Engineer: A helical tryptophan stands out in the binding site of our target, a bacterial transcription regulator with a PadR N-terminal domain.

The target sequence is: MTFQLGSALLDACVLATLHKEDTYGYRLTQEVKVVMSVSESTLYPVLRRLMREGYLETYDQQHMGRNRRYYRLTDAGRNKYREYVEEWKAFSTKISGILEGGKEHEEG

The starting minibinder, with 73 residues, is: SPLSPEERAEKEMLVQMLRNLRDKKRRGRAEGGEAAEHAEQMVQVFLGAAVAAYLEFANDPEVMRALREVLNA

Analyst: The structures and binding effects are all model predictions, and experiments might disagree.

Engineer: Binder Gly48, in helix 2, grazes target Tyr84, Glu87 and Trp88. Where does glycine 48 to methionine stand against the baseline, our best design so far?

Analyst: Behind it in predicted binding. The candidate has no reliable pose, so contacts cannot explain why.

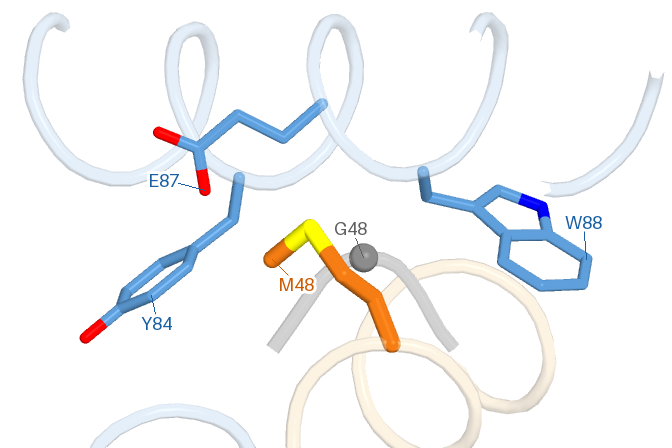
Glycine 48 to methionine, with the old residue gray, the new orange, and target Tyr84, Glu87 and Trp88 blue. Here and below, any dashes link polar atoms that lie close in one sampled model; a bond that most other predictions lack is treated as absent in the text.

Engineer: Binder Val45, in helix 2, rests against target Ala12, Tyr81 and Tyr84. Classify the effect of valine 45 to phenylalanine.

Analyst: Predicted binding decreases. The pose becomes uncertain; the ring may be too large for the space valine fills.

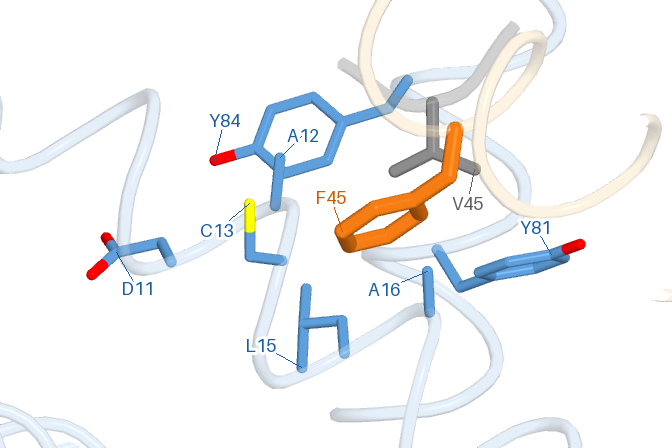
Valine 45 to phenylalanine, overlaid on the earlier pose, with target Ala12, Tyr81 and Tyr84.

Engineer: Binder Ala49, a turn along, touches target Ala8 and Tyr84. Does alanine 49 to phenylalanine make the binder stick better?

Analyst: No, modelled binding is worse. No dependable pose emerges, perhaps because the helices sit too close here to admit a ring.

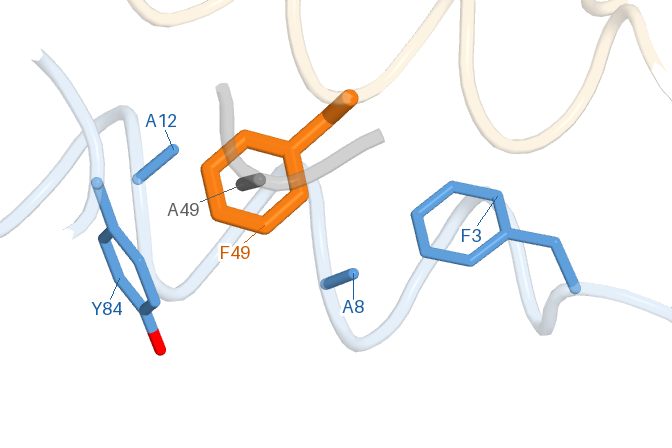
Alanine 49 to phenylalanine, with target Ala8, Ala12 and Tyr84.

Engineer: At that same contact, does alanine 49 to leucine reduce affinity?

Analyst: Yes, predicted affinity seems to fall. Placement is again uncertain, suggesting that bulk is the trouble, aromatic or otherwise.

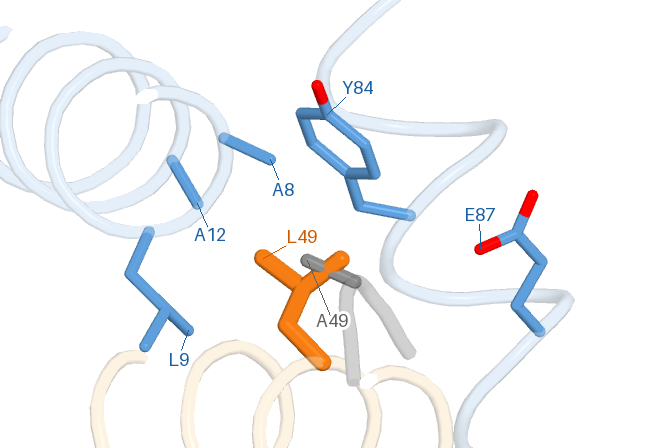
Alanine 49 to leucine, with target Ala8, Leu9 and Tyr84.

Engineer: Binder Met17, in helix 1, lies against target Leu9 and Met36. What happens with methionine 17 to valine?

Analyst: Binding is predicted to improve, and this becomes the baseline. Valine keeps only target Met36. Binder Glu10 gains target Leu5 and binder Phe46 gains Met36, while binder Lys24 leaves target Val34. A shorter hydrophobic side chain may let its neighbours settle closer.

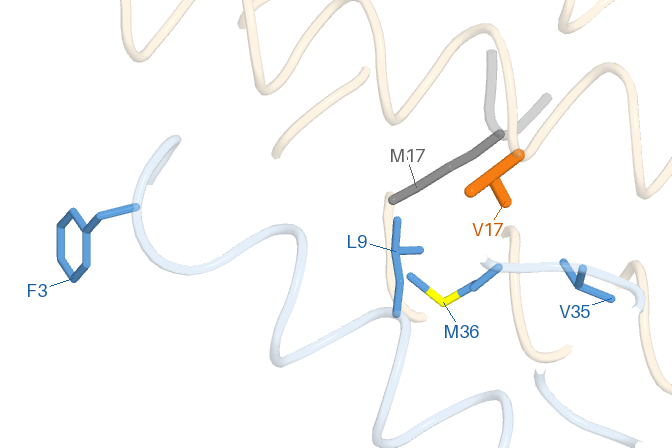
Methionine 17 to valine, with target Leu9, Val35 and Met36.

Engineer: Binder Tyr54, in helix 2, meets target Trp88 and Phe91. Does tyrosine 54 to isoleucine improve complementarity?

Analyst: Yes, computed binding improves, and the replacement carries forward. Isoleucine retains only target Phe91, while binder Leu71 in helix 3 gains target Leu99. A compact, nonpolar side chain may fit this aromatic patch more easily.

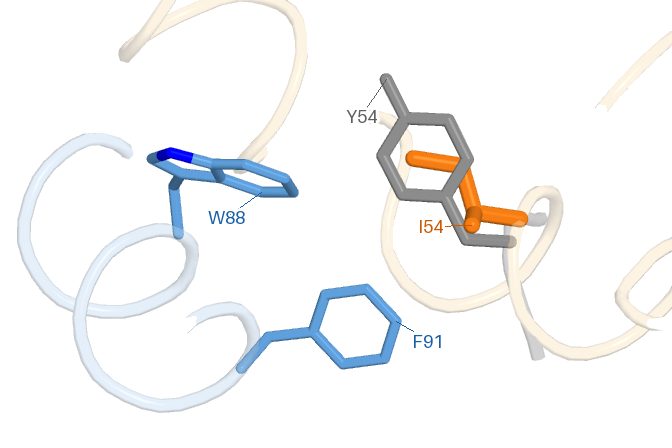
Tyrosine 54 to isoleucine, with target Trp88 and Phe91.

Engineer: Binder Ala49 still touches target Ala8 and Tyr84. Where does alanine 49 to phenylalanine stand on this baseline?

Analyst: Far behind, by prediction. It again lacks a trustworthy pose, so the retained replacements apparently make no room here.

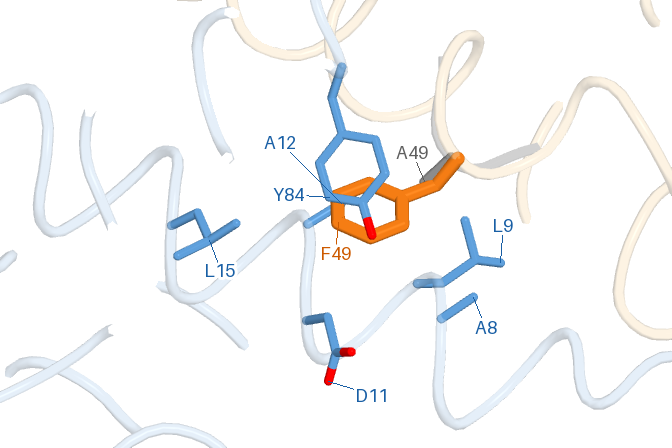
Alanine 49 to phenylalanine, with target Ala8, Leu9, Ala12 and Tyr84.

Engineer: Next door, binder Ala50 just brushes target Leu5 and Leu9. Classify the effect of alanine 50 to phenylalanine.

Analyst: Predicted binding decreases sharply. The ring reaches target Leu5, Ala8 and Leu9, but binder Ala49 loses Ala8 and binder Phe46 trades target Met36 for Ala12. It may be wedging its neighbours out of place.

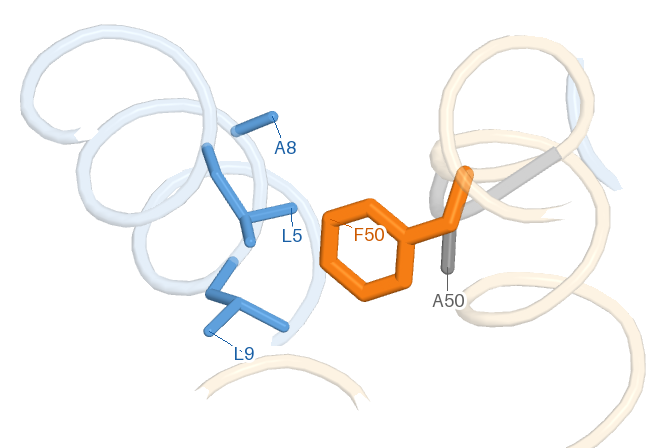
Alanine 50 to phenylalanine, with target Leu5, Ala8 and Leu9.

Engineer: Binder Phe46, in helix 2, sits among target Leu9, Cys13, Val35 and Met36. Does phenylalanine 46 to methionine make the binder stick better?

Analyst: Yes, modelled binding improves greatly, giving a new baseline. Methionine exchanges target Val35 for Ala12 and keeps the others. Binder Met42 gains target Cys13 and binder Ala49 gains target Leu9, though some outlying contacts go. A flexible chain probably follows this hydrophobic hollow better than a rigid ring.

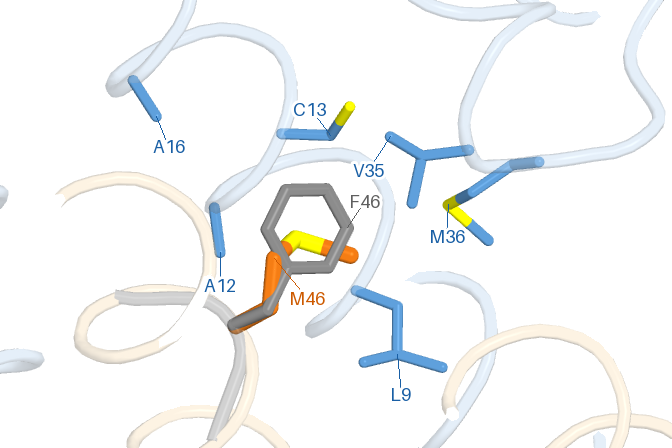
Phenylalanine 46 to methionine, with target Leu9, Ala12, Cys13 and Met36.

Engineer: Binder Met13, in helix 1, covers target Leu5, Gly6 and Leu9. Does methionine 13 to leucine reduce affinity?

Analyst: No, predicted affinity seems steady, and the baseline stays. Leucine loses target Gly6 but holds both target leucines, which may be the contacts that matter.

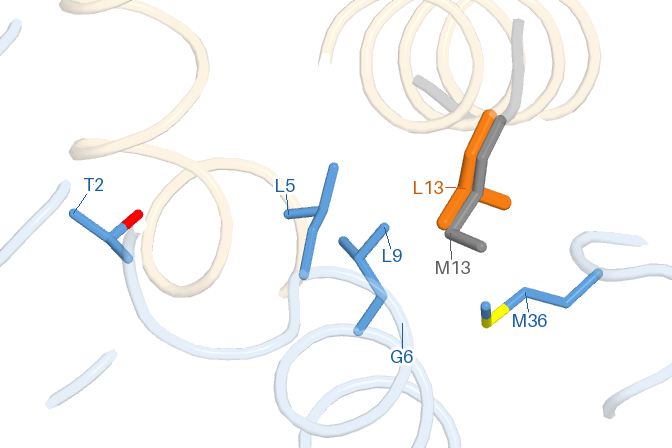
Methionine 13 to leucine, with target Leu5, Gly6 and Leu9.

Engineer: Binder Ala49 now touches target Ala8, Leu9 and Tyr84. What happens with alanine 49 to serine?

Analyst: Binding is expected to stay level, so alanine remains. Serine loses target Leu9 and hydrogen-bonds to the backbone of target Ala8. It seems small enough, though the bond may only repay the cost of burying a hydroxyl.

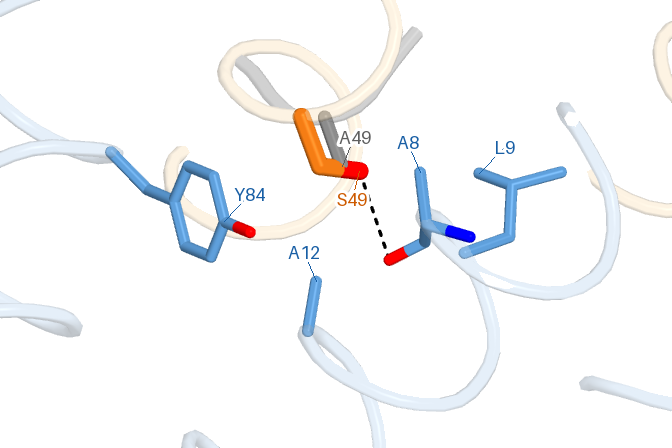
Alanine 49 to serine, with target Ala8, Leu9 and Tyr84.

Engineer: Binder Ala50 still skims target Leu5 and Leu9. Does alanine 50 to tyrosine improve complementarity?

Analyst: No, computed binding worsens greatly. Tyrosine leans on target Leu5, and binder Ala49 loses target Leu9. As with phenylalanine, crowding is the likely cause.

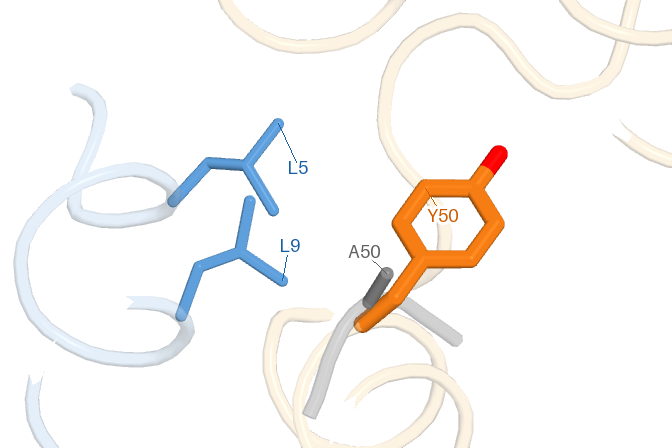
Alanine 50 to tyrosine, with target Leu5 and Leu9.

Engineer: Binder Glu6, early in helix 1, hardly reaches target Met1 and Thr2. Where does glutamate 6 to arginine stand?

Analyst: Level with the baseline in predicted binding, and it is not kept. Arginine finds no lasting target contact, so charge at this edge probably matters little.

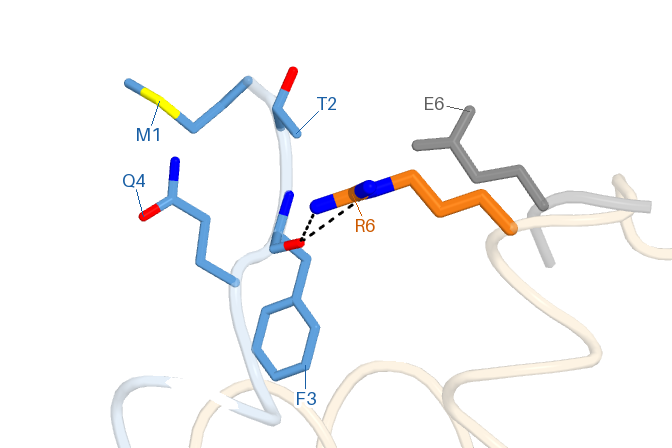
Glutamate 6 to arginine, with target Met1 and Thr2.

Engineer: Binder Met42, in helix 2, contacts target Cys13 and Ala16. Classify the effect of methionine 42 to phenylalanine.

Analyst: Predicted binding is essentially unchanged, so methionine stays. The ring adds target Val35, but binder Met46 loses target Met36 and binder Ala49 loses target Leu9. Gain and losses may cancel.

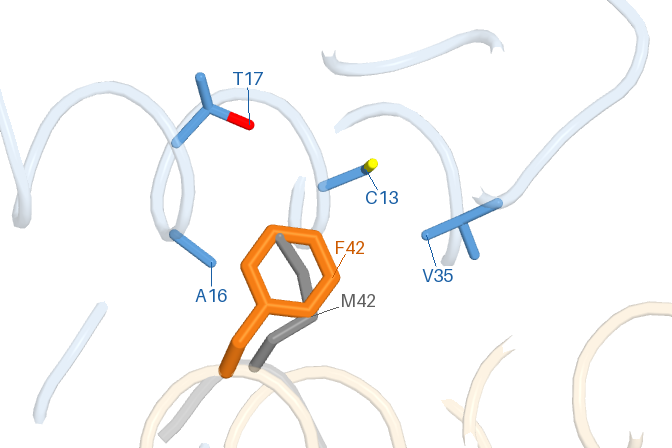
Methionine 42 to phenylalanine, with target Cys13, Ala16 and Val35.

Engineer: Binder Glu10, in helix 1, lies along target Met1 and Leu5. Does glutamate 10 to aspartate make the binder stick better?

Analyst: No, modelled binding stays roughly where it is, and glutamate remains. Aspartate keeps both contacts and hydrogen-bonds to the backbone and side chain of target Thr2. Water may compete for such bonds near a chain end.

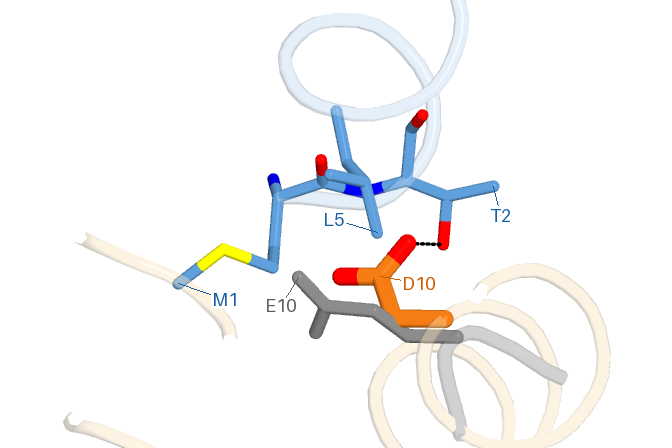
Glutamate 10 to aspartate, with target Met1, Thr2 and Leu5.

Engineer: Binder Val17 rests on target Met36. Does valine 17 to tyrosine reduce affinity?

Analyst: Yes, predicted affinity seems to fall steeply. Tyrosine meets target Leu9 instead, binder Met13 loses target Gly6 and Leu9, and binder Leu21 loses target Val35. Despite gains elsewhere, the ring probably displaces helix 1, consistent with valine also beating the longer methionine.

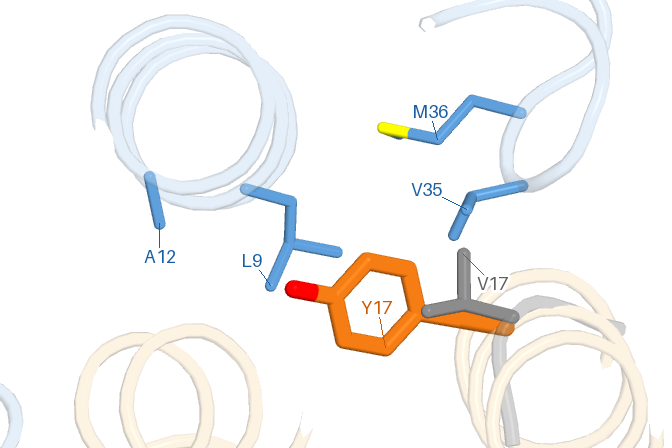
Valine 17 to tyrosine, with target Leu9, Val35 and Met36.

Engineer: Binder Ala9, in helix 1, only grazes target Thr2. What happens with alanine 9 to threonine?

Analyst: Computed binding stays about level, so the baseline holds. Threonine's contact is just as faint, suggesting a peripheral position.

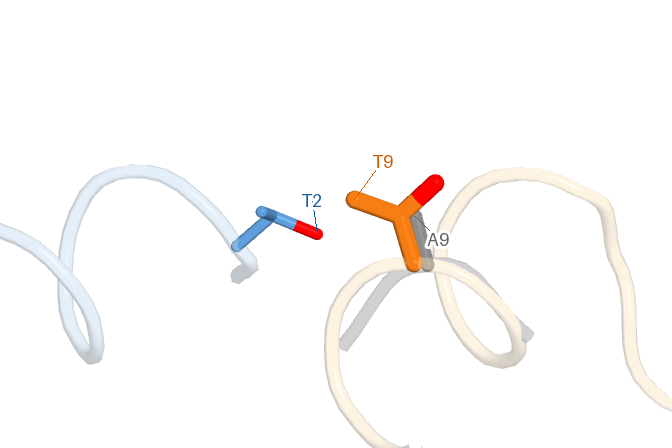
Alanine 9 to threonine, with target Thr2.

Engineer: Binder Gly48 still sits lightly beside target Tyr84, Glu87 and Trp88. Does glycine 48 to tryptophan improve complementarity?

Analyst: No, predicted binding is about the same, and glycine stays. Tryptophan engages all three plus target Phe91, and binder Gln41 hydrogen-bonds to target Tyr81. However, binder Val45, Ala49 and Ile54 lose target Ala16, Tyr84 and Phe91 respectively, perhaps offsetting that. Size alone therefore seems not to explain methionine's setback here on the starting design.

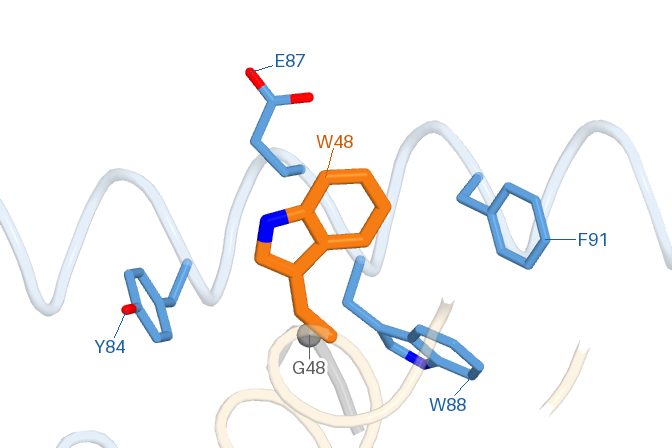
Glycine 48 to tryptophan, with target Tyr84, Glu87, Trp88 and Phe91.

Engineer: Which candidate is best overall?

Analyst: The one combining methionine 17 to valine, tyrosine 54 to isoleucine and phenylalanine 46 to methionine. It is predicted to bind far better than the start, with a confidently modelled interface.

Its sequence is: SPLSPEERAEKEMLVQVLRNLRDKKRRGRAEGGEAAEHAEQMVQVMLGAAVAAILEFANDPEVMRALREVLNA

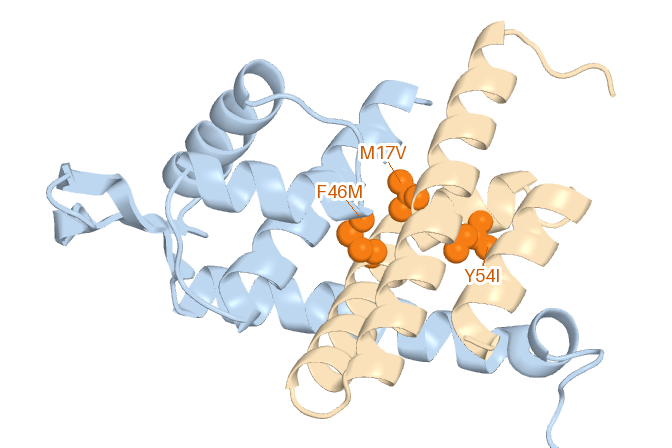
The final complex, with the target pale blue, the binder pale orange, and side chains that differ from the start as orange spheres.

Engineer: What does this target want from a binder?

Analyst: The predictions favor a close-fitting hydrophobic face centred on binder helix 2. Flexible Met46 sits among target Leu9, Ala12, Cys13 and Met36, while compact Val45 meets target Tyr81 and Tyr84. Binder Leu47, Val51, Ile54, Leu55 and Leu71 cover target Trp88 and Phe91 with aliphatic side chains. In binder helix 1, short Val17 suits target Met36, and Asn20 hydrogen-bonds to the backbone of target Val35. Binder position 13 accepts methionine or leucine, and 42 methionine or phenylalanine.

They also favor keeping binder positions 49 and 50 small, and avoiding aromatic rings there and at 17, 45, 46 and 54. Extra hydrogen bonds and changes at the rim bring no clear predicted gain, nor do added contacts that cost neighbouring residues their own.